Designing a Minibinder for an RNA 2',3'-Cyclic Phosphodiesterase

Our target is an RNA 2',3'-cyclic phosphodiesterase from a Betaproteobacteria bacterium, possibly a single domain of it. Our binder is a helical protein of 65 residues.

Target sequence: MSEAAETVRLFFALWPANALQEKLAIWARQAADRGRAMRRENIHLTLAFLGATEASLIPSLTAHALSVRFGPIRLPLDRVGYWKHNRIIWCGAGEEPQALVALVDALRTRLDAGGIHYDHKPFVSHITLVRNAHGLPAVPAWIPLVWQAHDFALVSSTRVEGRVSYAVLQRFPAAAD

Starting binder: DDLDEIFEEFEYSDDDVEMRKKMYRYWELSDRYYDNKDSLSEEEKAEIKAEQEKLVKELLEIINQ

Co-folded model of the target and the binder:
Amino acid sequence: MSEAAETVRLFFALWPANALQEKLAIWARQAADRGRAMRRENIHLTLAFLGATEASLIPSLTAHALSVRFGPIRLPLDRVGYWKHNRIIWCGAGEEPQALVALVDALRTRLDAGGIHYDHKPFVSHITLVRNAHGLPAVPAWIPLVWQAHDFALVSSTRVEGRVSYAVLQRFPAAAD
Amino acid sequence: DDLDEIFEEFEYSDDDVEMRKKMYRYWELSDRYYDNKDSLSEEEKAEIKAEQEKLVKELLEIINQ
Repeated sequence: MSEAAETVRLFFALWPANALQEKLAIWARQAADRGRAMRRENIHLTLAFLGATEASLIPSLTAHALSVRFGPIRLPLDRVGYWKHNRIIWCGAGEEPQALVALVDALRTRLDAGGIHYDHKPFVSHITLVRNAHGLPAVPAWIPLVWQAHDFALVSSTRVEGRVSYAVLQRFPAAAD
Repeated sequence: DDLDEIFEEFEYSDDDVEMRKKMYRYWELSDRYYDNKDSLSEEEKAEIKAEQEKLVKELLEIINQ
């Protein structure tokens, strides 16, 4: 069987260290109410969403991502909000760091050059904390955090035992500076 | 589960008219169930869940095309 006939759901993301995921998951569980809090191990910030993608493209995706040069990113997580149109509670930066925007632009440029399909909507950085939410609760209060990101990842979305599970396929480090 | 996959896709593909219509119907049913859980009959609850299951299957077909 050729891998060219099989698809896998893919995206590029900043992937928080376990300690940051734990802090975010604790808040998310307290804020979820009737919603579906993100599991700790699934918490991330998507850079580019590819969706169902031919598995045979993974070597090409890896090569394009390796060619992206970027520096470490300081991301203040100082905002929390609710988007009614897709019912998510999210956190993110009130002012997106220019380094993050530049990383996404560079990644998209490489994907375009490779003819790779991805979601072309304007980038709006956020970390999803609660899905199917019913609004932003008054408690618990949001306590700002800072995320020091030193790499990004290519991630697959699969089902394991009836649950969505994300697997980091490869990491792409920032340049040392 | 199937809902997590659908919600993940909808987060980035909410411009699709058919997908949005089905997602809003799904949420409308969820709200009805939650807001009226003490007054709905077991038959009414089952009907809500059956329609939601049908919507989930239809949504999966859309995102896996």

The target's site spans strands and loops. It is rich in positive charge, including R9, R36, R87, K121, R131 and R159, and also offers polar groups such as H126 and T128 and nonpolar surfaces at F49, I88 and V164. The binder faces it with its first and second helices.

Every structure and outcome here is a computational prediction, with no laboratory measurement behind it. Each mutant is made from, and compared with, the best design so far, which we call the working design.

1. Binder residue N64, in the third helix, has no lasting contact with the target. Does the binder bind better with N64D? Result: Yes, it is predicted to bind better. D64 forms a salt bridge with target R159, and binder E8 now rests against target R131. The added negative charge probably suits this arginine-rich surface. This mutant becomes the working design.

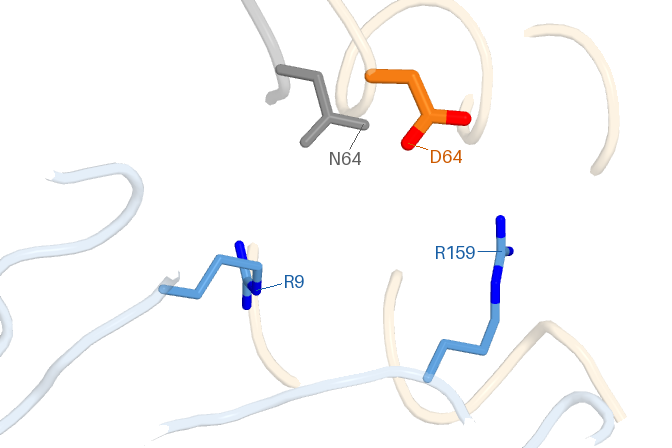
N64D beside target R9 and R159, with the old side chain gray, the new one orange and target residues blue. These views use one predicted model apiece and draw its polar contacts as dashes; only those that persist from model to model count as bonds in the text.

2. Binder F10, in the first helix, lies against target N86, while D64 pairs with target R159. Can you tell me whether F10Q with D64T makes a weaker binder? Result: Yes, a much weaker one in the prediction, and we set it aside. The mutant cannot be placed reliably on the target, so its contacts are unknown. Losing the ring, the charge or both could be responsible.

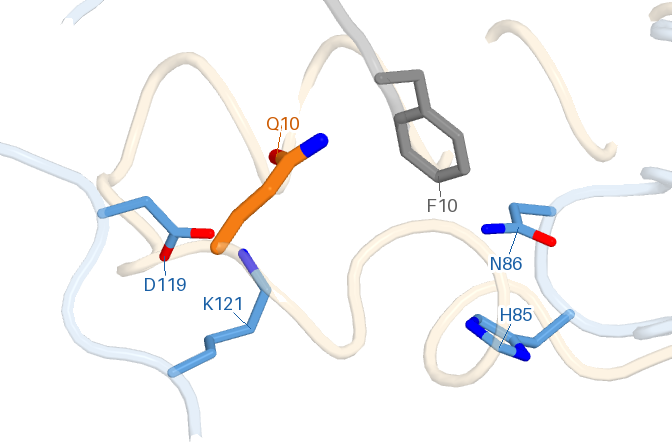
F10Q superimposed on the earlier design's pose, near target H85, N86, D119 and K121.

3. In the binder's first helix, F7 nestles against target R36, R131 and N132. Its neighbor E8 pairs with target R9, touches R131 and hydrogen-bonds to S157 and Y166. Do F7L and E8K together reduce binding? Result: Yes, they sharply reduce predicted binding. No dependable bound arrangement emerges. A lysine among arginines is plausibly repelled, but we cannot separate that from the loss of the ring.

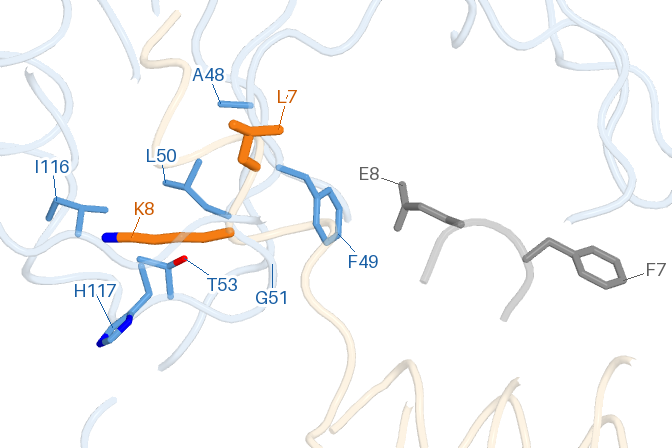
E8K and F7L overlaid on the earlier design's pose, with target residues including F49, L50, I116 and H117.

4. Now only binder F7 changes, the ring lying against target R36, R131 and N132. Is the effect of F7H on affinity positive, negative or null? Result: Strongly negative, as computed. The binder's position is again uncertain. Histidine is also a flat ring, so the site may prefer phenylalanine's larger, nonpolar face.

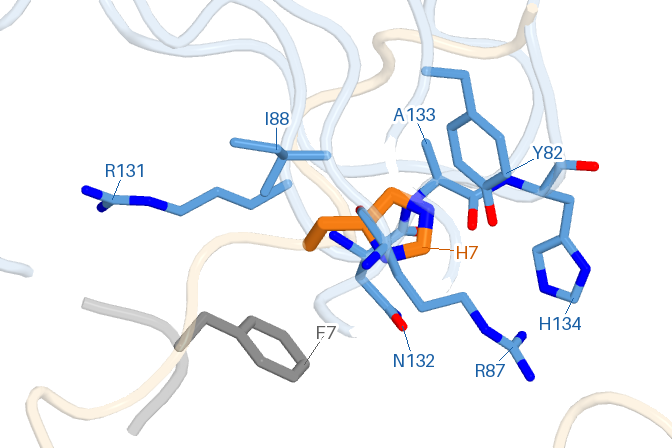
F7H placed on the earlier design's pose, with target residues including R87, I88, R131 and N132.

5. Return to binder E8, which reaches target R9, R131, S157 and Y166. Is the E8N mutant likely to gain or lose affinity? Result: It is expected to lose affinity. N8 hydrogen-bonds to target R131, but the links to R9, S157 and Y166 disappear, and new backbone hydrogen bonds elsewhere do not compensate. The shorter, neutral asparagine probably lacks the reach and charge this position needs.

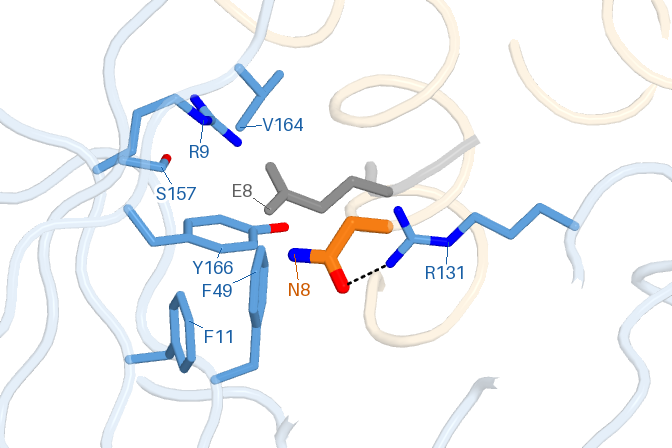
E8N among target residues including R9, R131, S157 and Y166.

6. Binder E11, in the first helix, touches target I88, hydrogen-bonds to H126 and T128, and forms a salt bridge with R131. Your verdict on E11D? Result: Detrimental to predicted binding. D11 keeps the bridge and finds a hydrogen bond to target N86, but lets go of I88, H126 and T128. Since the charge is unchanged, glutamate's extra length seems to matter.

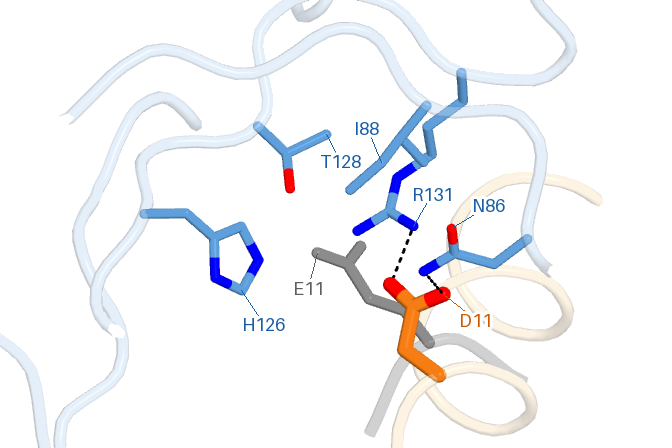
E11D with target N86, I88, H126, T128 and R131.

7. Stay with binder E11 and its target partners I88, H126, T128 and R131. Does the binder bind better with E11W? Result: No, its modelled binding is far worse. W11 leans on target W83 and H126 without the glutamate's hydrogen bonds or salt bridge, and binder F7 and E8 lose contacts too. The bulky ring probably unsettles its neighbors as well as removing polar interactions.

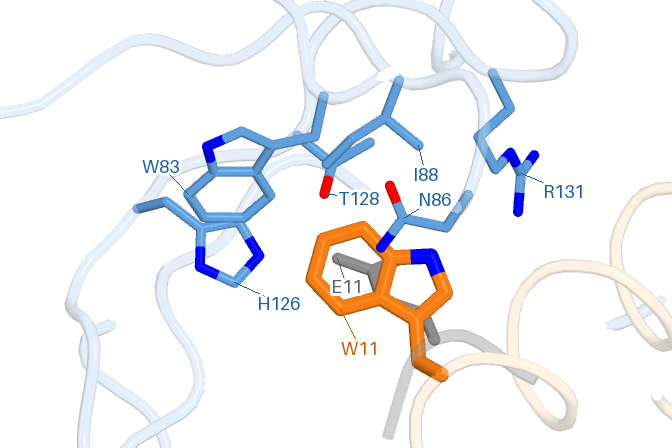
E11W with target residues including W83, H126, T128 and R131.

8. Binder E5, early in the first helix, forms a salt bridge with target R159 in the working design. Would you say E5Y makes a weaker binder? Result: Not weaker; it is predicted to be stronger, in fact. Y5 lies against target R9, R159 and V164, although binder D4 loses touch with V164. An aromatic face can stack on arginine and cover valine, which may be worth more here than the charge pair. Y5 joins D64 in the working design.

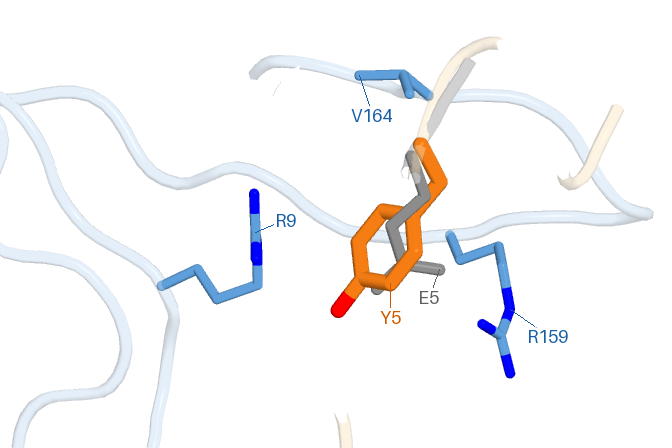
E5Y with target R9, R159 and V164.

9. Binder M23, in the second helix, makes no consistent contact with the target. Does M23A reduce binding? Result: No, predicted binding holds. A23 does not engage the target either, which probably explains the tolerance. Elsewhere, binder Y5 gains contacts and F7 trades its packing for a backbone hydrogen bond to target R131, with little net effect. The working design keeps M23.

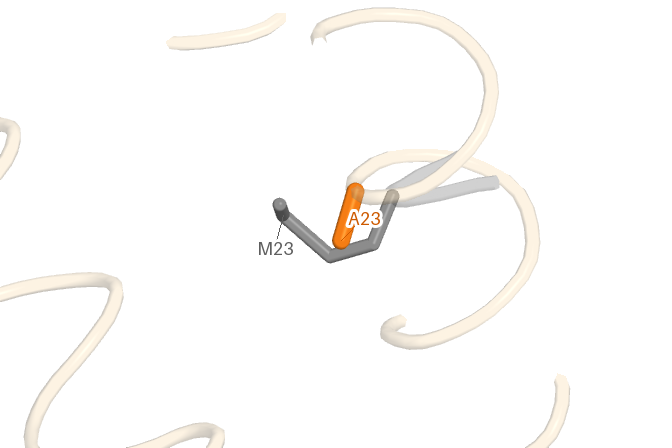
M23A, with no target residue near enough to be drawn.

10. Binder S13, in the loop after the first helix, only grazes target K121, and K37, in the second helix, has no regular target partner. Is the effect of S13N with K37L positive, negative or null? Result: Essentially null for computed affinity. N13 still just brushes K121 and L37 finds no partner, so the interface seems little changed. Neither mutation is kept.

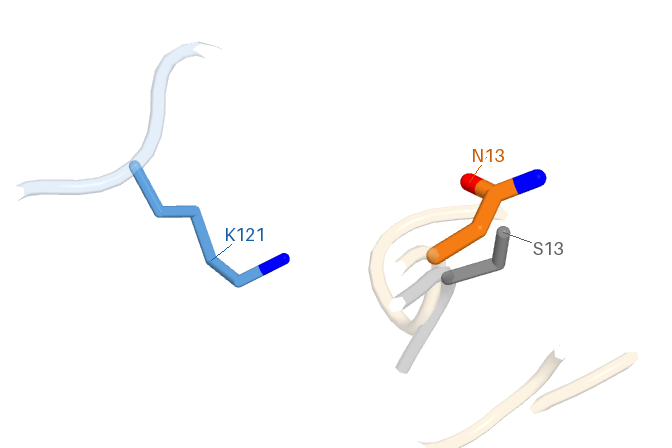
S13N beside target K121.

11. Binder W27, in the second helix, rests on target N86 and R87 and hydrogen-bonds to N132, while S13 skims target K121. Should S13Q with W27H gain or lose affinity? Result: It is predicted to lose affinity. H27 retains R87 and N132 but not N86, and Q13 makes only glancing contact with target F49 and K121. The smaller ring may be the cost, though the paired mutations leave that unproven.

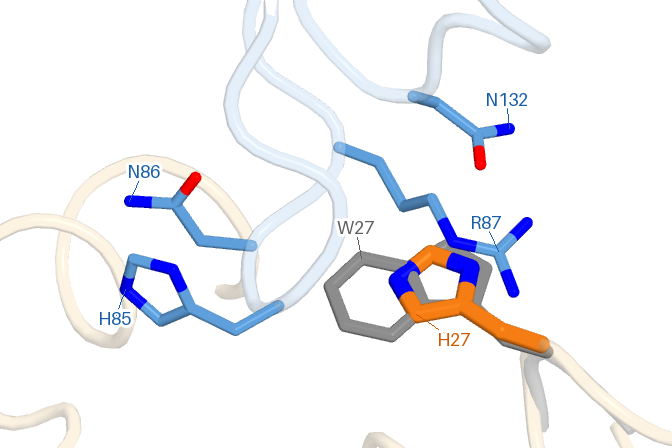
W27H with target H85, N86, R87 and N132.

12. At the binder's tip, D1 pairs with target R36 and makes a backbone hydrogen bond to G162. Binder Y5 covers target R9, R159 and V164. What is the verdict on D1A with Y5H? Result: Detrimental, according to the prediction. A1 hardly engages the target, and H5 keeps only R159. Both the looser tip and the reduced ring contact could contribute.

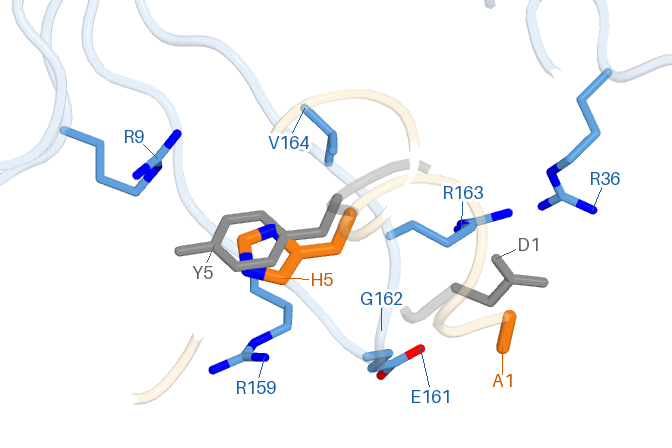
Y5H and D1A with target residues including R9, R36, R159, G162 and V164.

13. Consider binder E11 again, touching target I88 and bonded to H126, T128 and R131. Is binding better with E11A? Result: No, it is predicted to be worse. A11 offers only a backbone hydrogen bond to target K121. Alanine adds no bulk, so losing glutamate's interactions appears costly in itself.

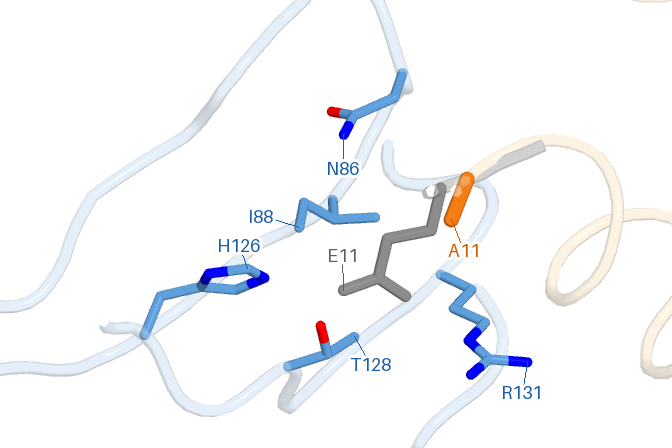
E11A with target N86, I88, H126, T128 and R131.

14. Take the same binder glutamate, amid target I88, H126, T128 and R131. Might E11Y make a weaker binder? Result: Yes, a weaker one as modelled. Y11 contacts target N86, I88 and H126, with a backbone hydrogen bond to K121. Like aspartate, tryptophan and alanine, it misses the hydrogen bonds to H126 and T128, a likely shared reason for their poorer showing.

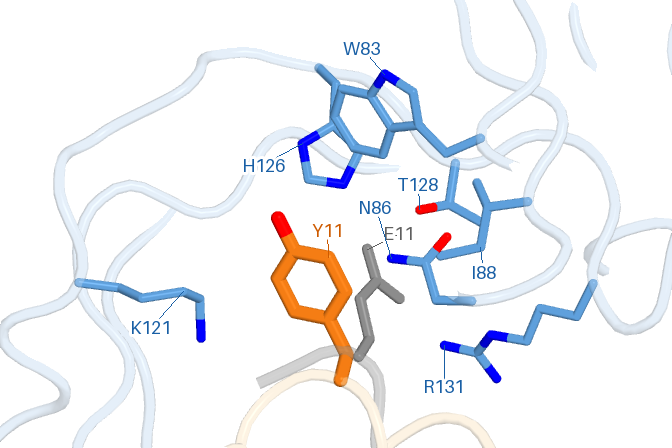
E11Y with target residues including N86, I88, K121, H126 and T128.

15. Binder E9, in the first helix, forms a salt bridge with target R9, while S13 lightly brushes target K121. Do E9H and S13H together reduce binding? Result: No, they increase predicted binding. H13 settles against target F49, while H9 scarcely reaches R9 and binder D14 loses its bridge to K121. The new ring contact may outweigh those losses, but neither mutation is tested alone. Both enter the working design.

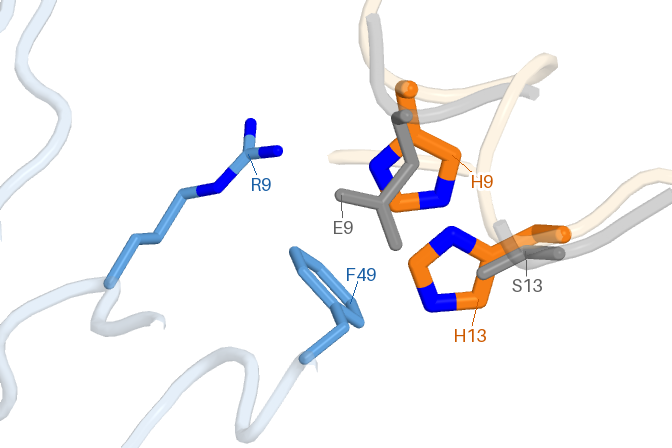
E9H and S13H with target R9 and F49.

16. Binder Y5 now lies on target R159 and V164, and W27 still meets target N86, R87 and N132. Is the effect of Y5E with W27F positive, negative or null? Result: Strongly negative for predicted affinity. E5 makes salt bridges to target R9 and R159, but binder D2 loses its own to R159. F27 keeps the packing yet has no ring NH to bond with N132. Earlier mutants suggest that both mutations could hurt, though the contacts do not fully explain so large a drop.

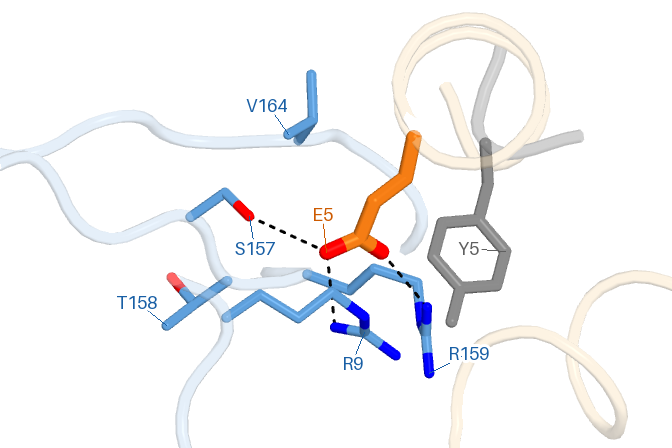
Y5E with target R9, S157, T158, R159 and V164.

17. This time only binder W27 changes, next to target N86, R87 and N132. Is W27E likely to gain or lose affinity? Result: It is expected to lose a great deal. E27 touches target H134 and forms a salt bridge with R87, but binder D31 loses its bridge to that arginine, and position 27 no longer meets N86 or N132. The glutamate seems merely to take over an existing charge pair while giving up tryptophan's broad surface and hydrogen bond.

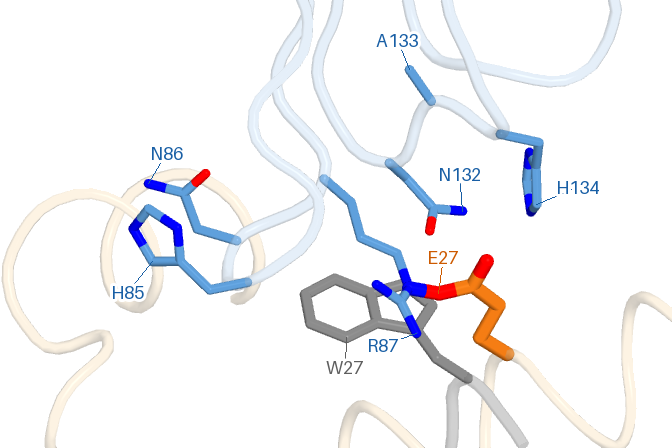
W27E with target residues including N86, R87, N132 and H134.

18. In the binder's first helix, L3 touches target R36 and F10 touches target N86. Your verdict on L3M with F10S? Result: Detrimental to computed binding. M3 keeps the R36 contact, but S10 has no stable partner, and binder D14 swaps a hydrogen bond to target H85 for a bridge to K121. The missing ring is a plausible cause, although no mutant isolates it.

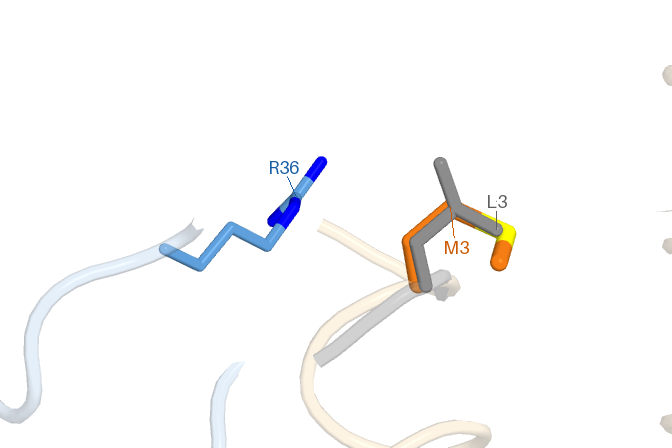
L3M beside target R36.

The best design overall is mutant 15, carrying E5Y, E9H, S13H and N64D. It is predicted to bind far better than the starting binder, and its interface is modelled with confidence.

Final binder: DDLDYIFEHFEYHDDDVEMRKKMYRYWELSDRYYDNKDSLSEEEKAEIKAEQEKLVKELLEIIDQ

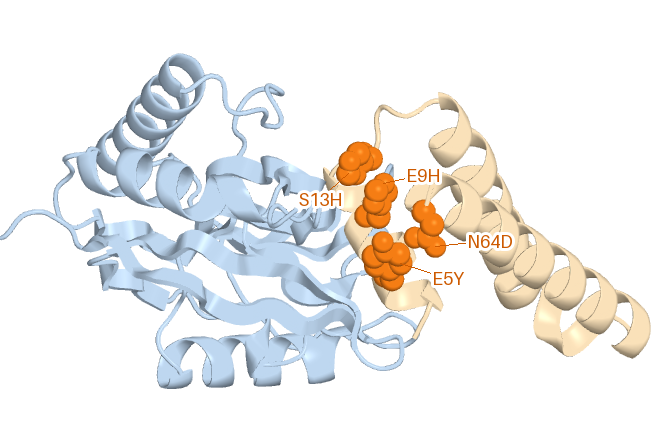
The final complex, with the target pale blue, the binder pale orange and side chains that differ from the start as orange spheres.

So what does this target want from a binder? The predictions favor acidic side chains that reach specific partners. Glutamate at binder position 8 engages target R9, S157 and Y166, and glutamate at 11 engages H126, T128 and R131. Aspartate at 64 also helps, although its bridge to target R159 is not among the final design's contacts.

Around those acids, the predictions favor aromatic rings: binder F7 against target R36, R131 and N132, binder W27 against target N86 and R87 with a hydrogen bond to N132, and binder Y5 over target R159 and V164. Keeping binder F10 and combining H9 with H13 are also favored, on the evidence of paired mutations only. Binder positions 23 and 37 tolerate the mutations tried.

The predictions argue against shortening or neutralizing the binder's E8 and E11, putting a ring at 11, or replacing F7 or W27 with smaller, more polar side chains. They also discourage adding negative charge indiscriminately: even on this positive surface, positions 5 and 27 fare better with an aromatic ring than with glutamate.